# Tuning an antibody against a bacterial UPF0235 protein

The target is the UPF0235 protein COU98_01365, from a candidate-phyla bacterium: MRIFVTAKPDAKQEKIERIDENHFIVWVKEPPIKGKANQAIIKALADFFNLPKSAIQIISGFTSKQKTVEIKCFKMENK

The starting binder is an antibody Fv: VH: QVQLQQSGAEVKKPGESLKISCEASGYDFADYSIGWVRQMPGKGLEWMGIIYLAIDKIRYSPPFQGQVTITADRSITTAYLEWSSLKASDTAMYYCARNKTEKNNKSENPWGQGTLVTVSS VL: DIQMTQSPDSLAVSLGERATINCESSQTVALSFVGMNLLAWYQQKPGQPPKLLISWGNKLASGVPDRFSGSGSGTSFTLTISSLQAEDVAVYYCQQDLSSPYTFGQGTRLEIK

A model of the two together, with the target as the first chain:
């Protein structure tokens, strides 16, 4: 399953807001350098969906604020 | 501390214009969304629409599309709800609320105190 | 539009007893790929704005006592107050936020019996 992420690196605090079914805004404190923000985004989404980090993969937009993220999920109960 | 301070109660006549305000403090205004909710006297809650300040997007519930205008002024951290021509059926309490966000595994959703709008002849 | 129907419309419960409020949606409010339920519960006391109690069907909001809990999935949801307190007299609303417009239920009035 694929979602669209608008990334906000260098934020004062970490948070997530869902805009619609497949569009999320993700704020992370980490800078957008050497994959630090991307790793923080993966962790924030994993925590948000209650999934392991291995289930979350950025598949495009690695250096862009506009990212496509694949969620590799099985049937899971609600958290 | 996060606070949403709404403008005072209004008594208006049908056909008049009105703009009510929701002034935010205690947080970074541009990073959060502000929604508007109507409550007619003795009735339940109705979702009216939202402004997503982080992405400059506005969304309306269909009954309110074209009936009200949601705007914001970032320089004074204030969201607005506006009517160009009030109707008696616009008599209600109007709330602003910061959209739900997740922080440290807890949902946050502050609300304003409400603005009572009375429209009568 | 997703319609939200609460039951009962009103409820009287003795202090210290369990209160149960139901909410049914006209279609699923779950994100199917992760099973998250985009269902919230609000409390509105007389003369006050609404206050968020529960998000995601079962997650307590900040500062909400743990006597409040949410359960259910898909189209059927329940708010439970395990031991009713006097300050719990209010109208309770469910809201879906999966699909715009983000509709509320009609409300359930809770009173002390």
């Amino acid at each position: 399953m694929r979602i669209f992420v608008t990334a906000k690196p260098d934020a004062k605090q970490e948070k997530i807001e869902r805009i619609d079914e497949n569009h999320f805004i993700v704020w992370v404190k980490e800078p957008p350098i050497k994959g630090k923000a991307n790793q923080a985004i993966i962790k924030a989404l994993a925590d948000f969906f209650n999934l392991p980090k291995s289930a979350i993969q950025i598949i495009s937009g690695f250096t862009s604020k506009q990212k496509t993220v694949e969620i590799k999920c099985f049937k899971m109960e609600n958290k | 501390q996060v606070q949403l301070q709404q403008s005072g109660a209004e008594v208006k006549k049908p056909g008049e214009s009105l703009k009510i305000s929701c002034e935010a403090s205690g947080y970074d205004f541009a990073d959060y969304s502000i929604g508007w909710v109507r409550q007619m006297p003795g009735k339940g809650l109705e979702w009216m629409g939202i402004i997503y300040l982080a992405i400059d997007k506005i969304r309306y519930s269909p009954p309110f599309q074209g009936q009200v205008t949601i705007t914001a002024d970032r320089s004074i951290t204030t969201a607005y709800l506006e009517w160009s021509s009030l109707k008696a059926s616009d008599t209600a309490m109007y709330y602003c609320a910061r959209n739900k966000t997740e922080k440290n595994n807890k949902s946050e959703n502050p609300w304003g105190q409400g603005t009572l709008v009375t429209v009568s002849s | 539009d997703i319609q939200m129907t609460q039951s009962p419309d009103s409820l009287a419960v003795s202090l210290g007893e369990r209160a149960t409020i139901n909410c049914e949606s006209s279609q699923t409010v779950a994100l199917s790929f992760v099973g998250m339920n985009l269902l919230a519960w609000y409390q509105q006391k007389p003369g006050q704005p609404p206050k968020l109690l529960i998000s995601w069907g079962n997650k307590l909001a900040s500062g909400v006592p743990d006597r409040f809990s949410g359960s259910g999935s898909g189209t059927s949801f329940t708010l439970t107050i395990s031991s009713l307190q006097a300050e719990d007299v209010a109208v309770y609303y469910c809201q879906q936020d999966l699909s715009s417009p983000y509709t509320f239920g009609q409300g359930t009035r809770l009173e002390i019996k």

The site centers on target residues Q13 to E21, a mostly polar stretch with a strand in its middle. Around it lie I25, W27 and a hydrophobic patch including M1, I3, F48 and F49.

Antibody residues are prefixed H: (heavy) or L: (light), while target residues have no prefix; numbering is sequential along each chain. All structures, and all verdicts on binding, come from computation rather than experiment. Each variant is built on the baseline, the best design so far, and compared with it.

## 1. What does L:N37S/L:K59R/L:L98F do?

L:N37 and L:K59 have no stable target contact, and L:L98 grazes R18. Predicted binding is about the same, so the baseline stays. L:F98 hydrogen-bonds to R18 through its backbone, L:R59 brushes F48 and L:S37 remains free, apparently too little to matter.

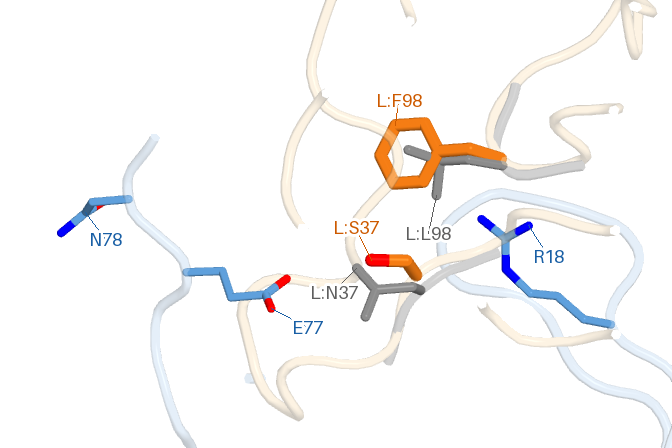
L:L98F and L:N37S with target R18, E77 and N78; old side chains are gray, new ones orange and target residues blue. These views use one predicted model apiece and draw its polar contacts as dashes; some don't hold up in repeat predictions, and the text doesn't count them.

## 2. How does L:N37V/L:L38F fare?

L:N37 makes no lasting contact, while L:L38 rests against R18. The score is essentially unchanged, and so is the baseline. L:V37 finds no partner, and the L:F38 ring seems merely to take over leucine's job.

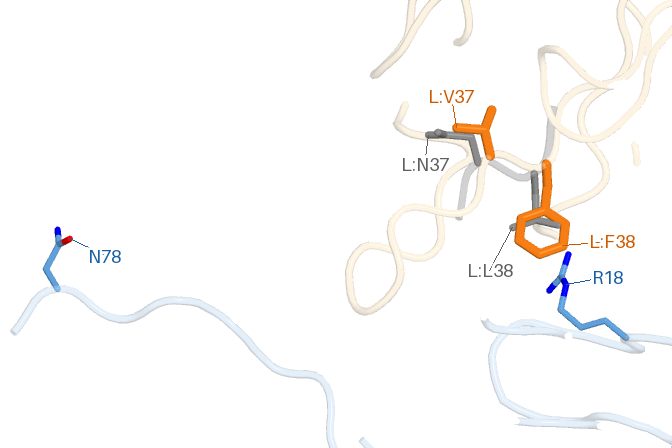
L:L38F and L:N37V with target R18 and N78.

## 3. What comes of H:Y32N/H:K103P/L:F33Y?

H:Y32 and H:K103 both hydrogen-bond to Q13, and the tyrosine also leans on K15. L:F33 sits among M1, I3, F49, I71 and C73. The predicted effect is neutral, and nothing is kept.

H:N32 bonds to K15 instead, and H:P103 lies against Q13. L:Y33 retains most of the hydrophobic contacts and adds a bond to the E21 backbone. The Q13 hydrogen bonds look replaceable.

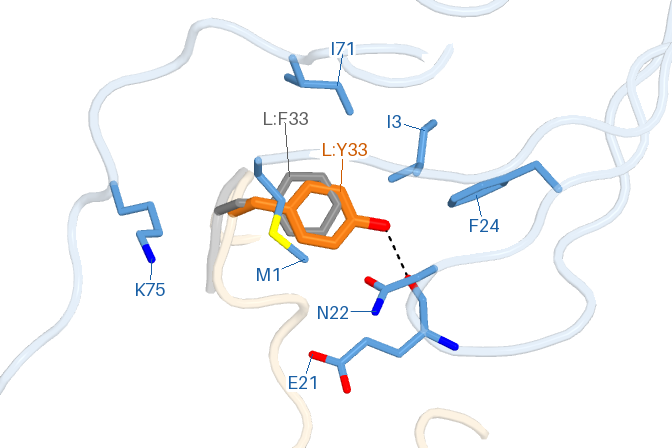
L:F33Y with target M1, I3, E21, F24 and I71.

## 4. What about H:A54E/L:L38A?

H:A54 touches W27 and bonds to K8 through its backbone, while L:L38 contacts R18. By the model, binding is about equally likely, so the baseline stands.

H:E54 keeps the K8 bond and covers I25 and W27, but nears the like-charged E17. L:A38 only grazes R18, which gains packing from L:W56 and a salt bridge from L:D97. Gains and costs may cancel.

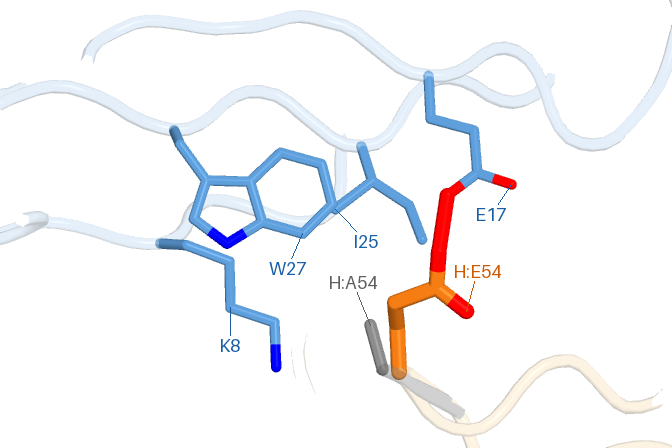
H:A54E with target K8, E17, I25 and W27.

## 5. Where does H:N99Y/L:L31N lead?

H:N99 hydrogen-bonds to E17, and L:L31 lies against E21. This variant is predicted to bind far worse and is dropped.

H:Y99 touches E17 without bonding, and L:N31 hardly reaches E21. Hydrogen bonds from H:D31 to K15 and H:R59 to I19 also vanish. Either replacement could be responsible, but a short amide plausibly serves the E17 carboxylate better than a bulky ring.

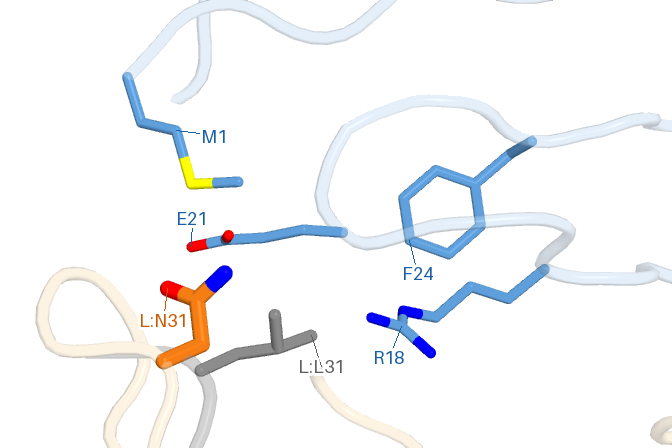
L:L31N with target M1, R18, E21 and F24.

## 6. What happens with H:E102Y/H:S107A/L:L98F?

H:E102 rests on F48, H:S107 has no regular partner, and L:L98 skims R18. The combination is predicted to strengthen binding and becomes the baseline.

H:Y102 keeps the F48 contact and forms a backbone-to-backbone hydrogen bond with I16. H:A107 stays uninvolved, and L:F98 again bonds to R18. An aromatic ring should suit F48 better than a carboxylate, making H:E102Y the likeliest contributor, though it is not tested alone.

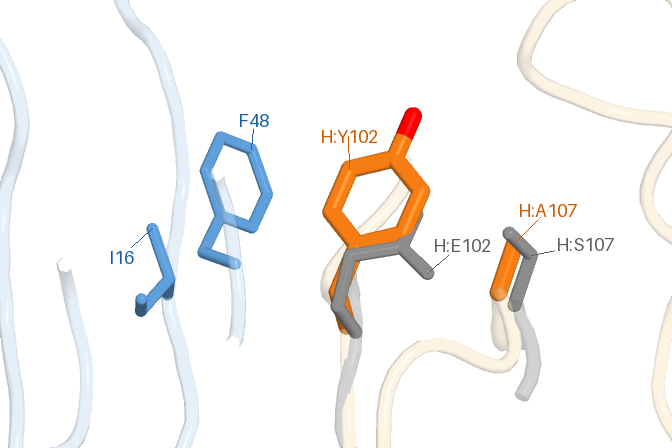
H:E102Y and H:S107A with target I16 and F48.

## 7. How does H:Y32F/H:N99D/L:F98W compare?

H:Y32 bonds to Q13 and touches K15, H:N99 bonds to E17, and the L:F98 backbone bonds to R18. The predicted effect is strongly negative, so the baseline holds.

H:F32 loses the Q13 bond, while L:W98 keeps its bond and reaches E21. The main suspect is H:D99, which trades a hydrogen-bond donor for a negative charge beside the negative E17.

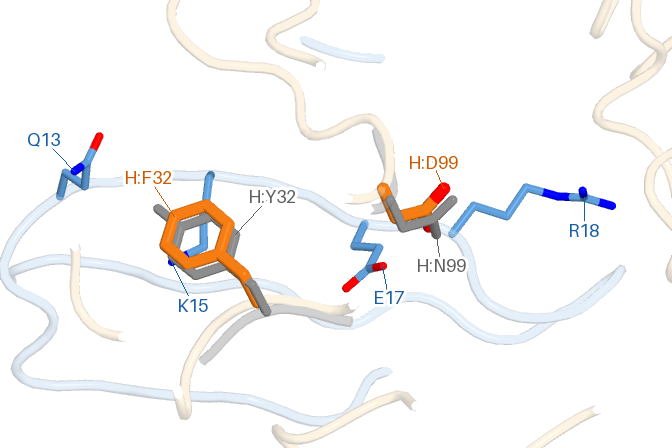
H:Y32F and H:N99D with target Q13, K15, E17 and R18.

## 8. What follows from H:S33N/L:F33R?

H:S33 hydrogen-bonds to E17, and L:F33 nestles against M1, F49 and I71. The variant is inferior by the score and is set aside.

H:N33 still bonds to E17, but H:N99 no longer does. L:R33 touches M1 and C73, abandoning F49 and I71. A charged side chain probably fits this greasy patch poorly, and the disturbance at E17 may add to the cost.

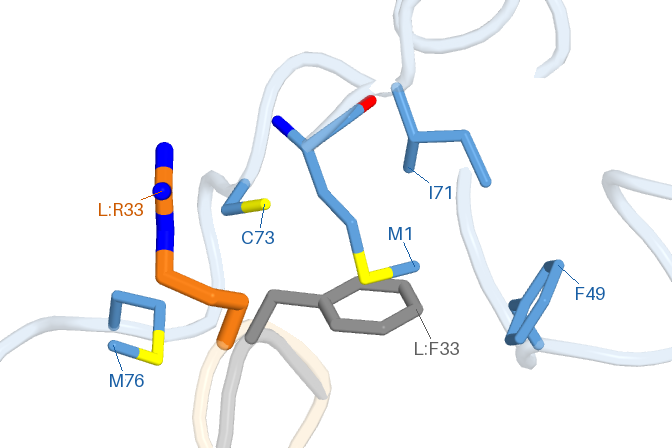
L:F33R with target M1, F49, I71 and C73.

## 9. What does H:K103I/L:Y102W change?

H:K103 bonds to Q13, while L:Y102 now only brushes I19 and D20. This pair is predicted to bind better and is carried forward.

H:I103 lies against Q13 and K15, and L:W102 has no persistent contact. Both H:K103's and H:Y32's bonds to Q13 are gone. Isoleucine may help by covering the carbon stems of these polar residues and removing a positive charge near K15, although the tryptophan could contribute indirectly.

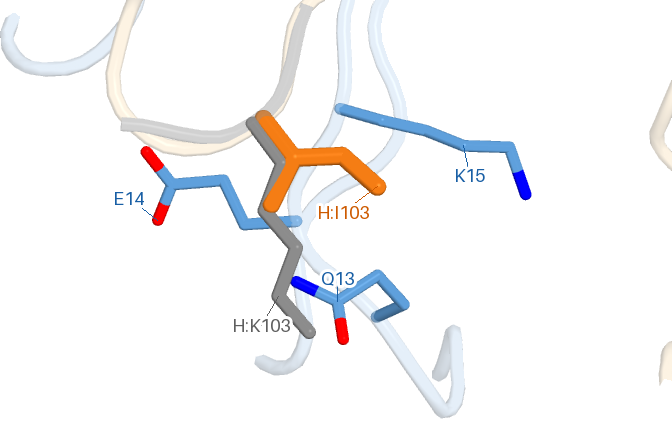
H:K103I with target Q13, E14 and K15.

## 10. And L:G35N/L:K59R?

L:G35 grazes M76, and L:K59 has no steady partner. Predicted binding holds level, leaving the baseline in place. Neither new side chain engages the target, which probably explains the indifference.

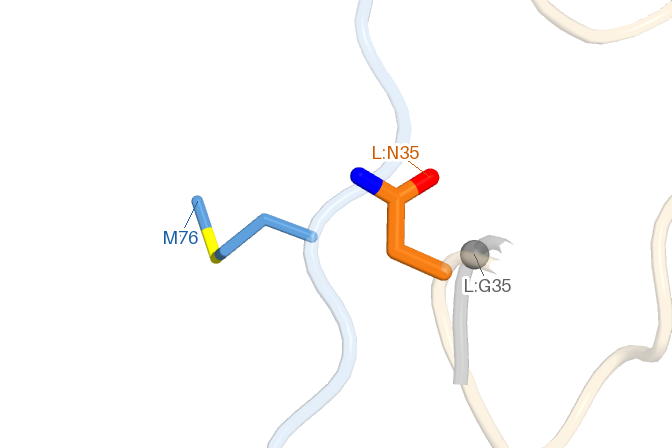
L:G35N with target M76.

## 11. How does L:L38A/L:G57A play out?

L:L38 sits against R18, while L:G57 has no stable contact. By the model, this variant is more likely to bind, and it becomes the baseline.

The alanines themselves hardly touch the target. However, L:L31 now packs against R18 and E21, and L:S32 bonds to E21, while the H:R59–D20 salt bridge and L:F98–R18 bond disappear. The first light-chain loop may have settled more favorably. L:L38A brought no net gain in variant 4, so L:G57A or the changed context may matter.

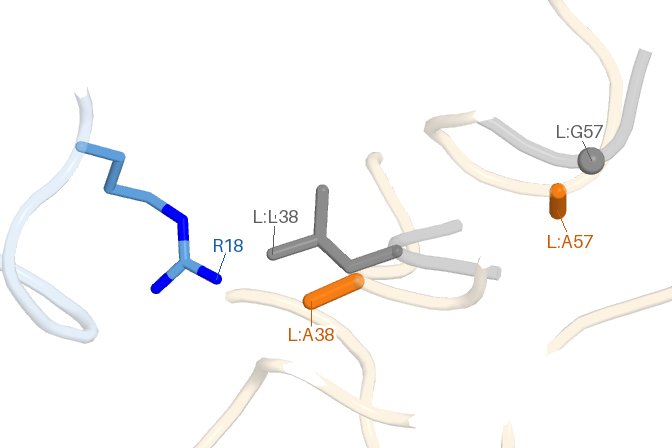
L:L38A and L:G57A with target R18.

## 12. What results from H:N99Y/L:F33Y?

H:N99 bonds to E17, and L:F33 contacts M1, I3, F24 and F49. The pair is predicted to weaken binding and is not kept.

H:Y99 loses steady contact with the target. L:Y33 extends its packing and bonds to the E21 backbone, but L:L31 and L:S32 lose their contacts. Since L:F33Y was tolerated in variant 3, suspicion falls mainly on the missing E17 bond.

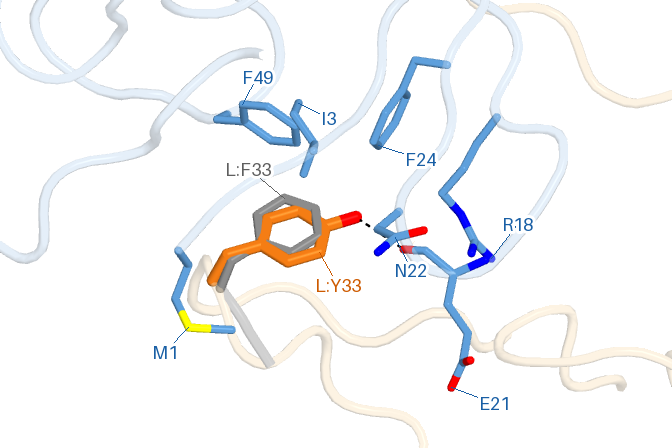
L:F33Y with target M1, I3, E21, F24 and F49.

## 13. What is the effect of H:A54I/H:Y102G?

H:A54 bonds to K8 and touches W27. H:Y102 pairs with the I16 backbone and rests on I16 and F48. The variant is far inferior by the score, and the baseline remains.

H:I54 contacts K8, I25 and W27 but loses the K8 bond, and H:D31 loses its salt bridge to K15. H:G102 gives up both F48 and the backbone pairing. Flexible glycine probably removes an anchor, though the branched isoleucine may also disturb its neighbors.

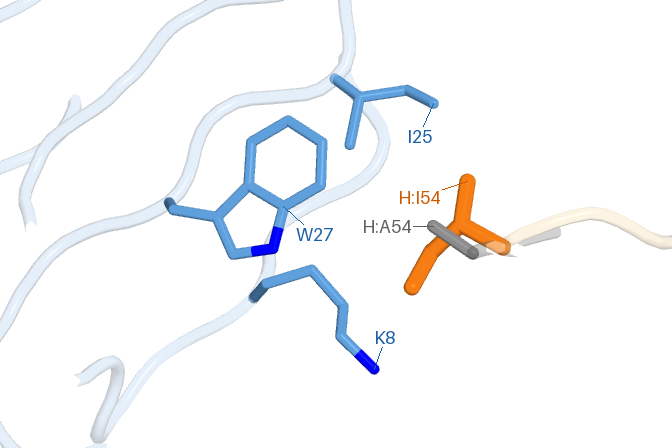
H:A54I with target K8, I25 and W27.

## 14. Where does H:Y52R/L:A38G land?

H:Y52 lies on I19, and L:A38 just reaches R18. The predicted effect is negative, so both replacements are discarded.

H:R52 keeps that packing, adds a salt bridge to E17 and bonds to the I19 backbone, which H:R59 releases. L:G38 loses contact, as do L:L31 with R18 and L:S32 with E21. Glycine may loosen the light-chain loop; the new salt bridge apparently cannot offset the losses.

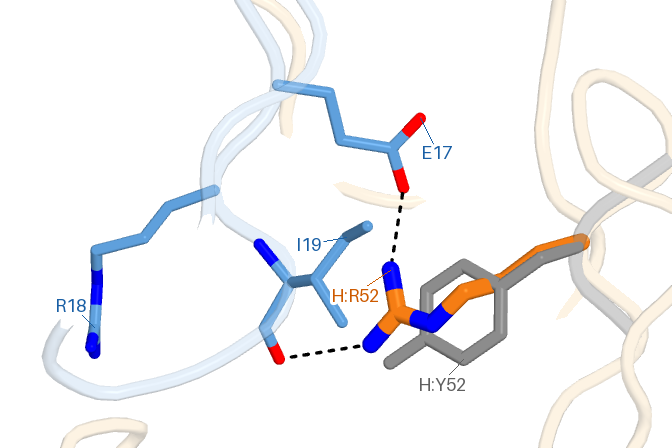
H:Y52R with target E17, R18 and I19.

## 15. What does H:Y32W/L:L31I bring?

H:Y32 leans on K15, and L:L31 spans R18 and E21. This variant is predicted to bind worse, and the baseline is retained.

H:W32 still touches K15, but H:D31's salt bridge there is lost. L:I31 only skims R18, and the L:S32–E21 and L:F33–I3 contacts go too. Leucine's shape may seat this loop better, though tryptophan could share the blame.

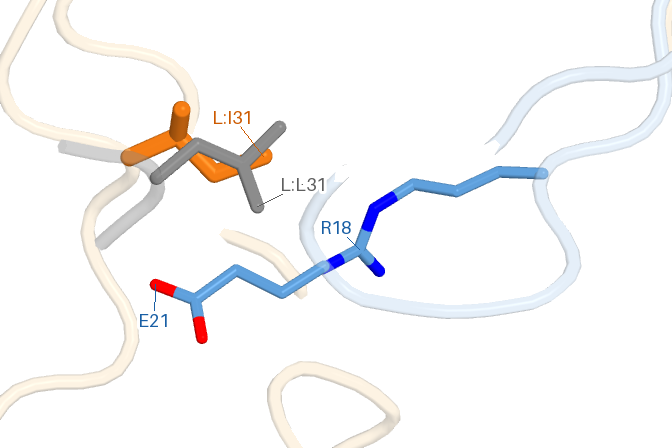
L:L31I with target R18 and E21.

## What does this target want?

The best design is variant 11, carrying H:E102Y/H:K103I/H:S107A/L:L38A/L:G57A/L:L98F/L:Y102W. It is predicted to bind far better than the start, with a confidently modelled interface.

Its sequence is: VH: QVQLQQSGAEVKKPGESLKISCEASGYDFADYSIGWVRQMPGKGLEWMGIIYLAIDKIRYSPPFQGQVTITADRSITTAYLEWSSLKASDTAMYYCARNKTYINNKAENPWGQGTLVTVSS VL: DIQMTQSPDSLAVSLGERATINCESSQTVALSFVGMNALAWYQQKPGQPPKLLISWANKLASGVPDRFSGSGSGTSFTLTISSLQAEDVAVYYCQQDFSSPWTFGQGTRLEIK

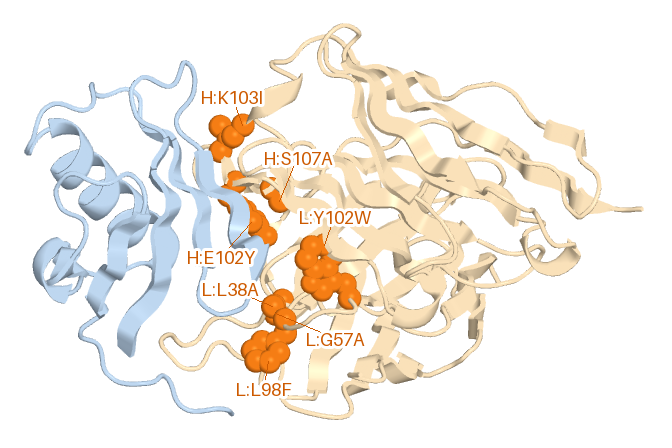
The final complex, with the target pale blue, the binder pale orange and side chains that differ from the start as orange spheres.

Because replacements came in groups, individual credit remains an inference. Along the central stretch, the predictions favor small, neutral hydrogen-bond donors facing E17 (H:S33 and H:N99), and acidic partners for K15 and R18 (H:D31 and L:D97). They also favor hydrophobic cover for long polar side chains: H:I103 on Q13 and K15, and L:L31 on R18 and E21, where L:S32 adds hydrogen bonds.

On the nonpolar surfaces, they favor aromatics: H:Y102 against I16 and F48, L:F33 in the M1/I3/F24/F49 patch, and H:Y52 on I19. Alanine appears sufficient at H:54 and L:38.

The modelled results argue against aspartate or tyrosine at H:99, arginine at L:33, glycine at H:102 or L:38, and swapping out the leucine at L:31.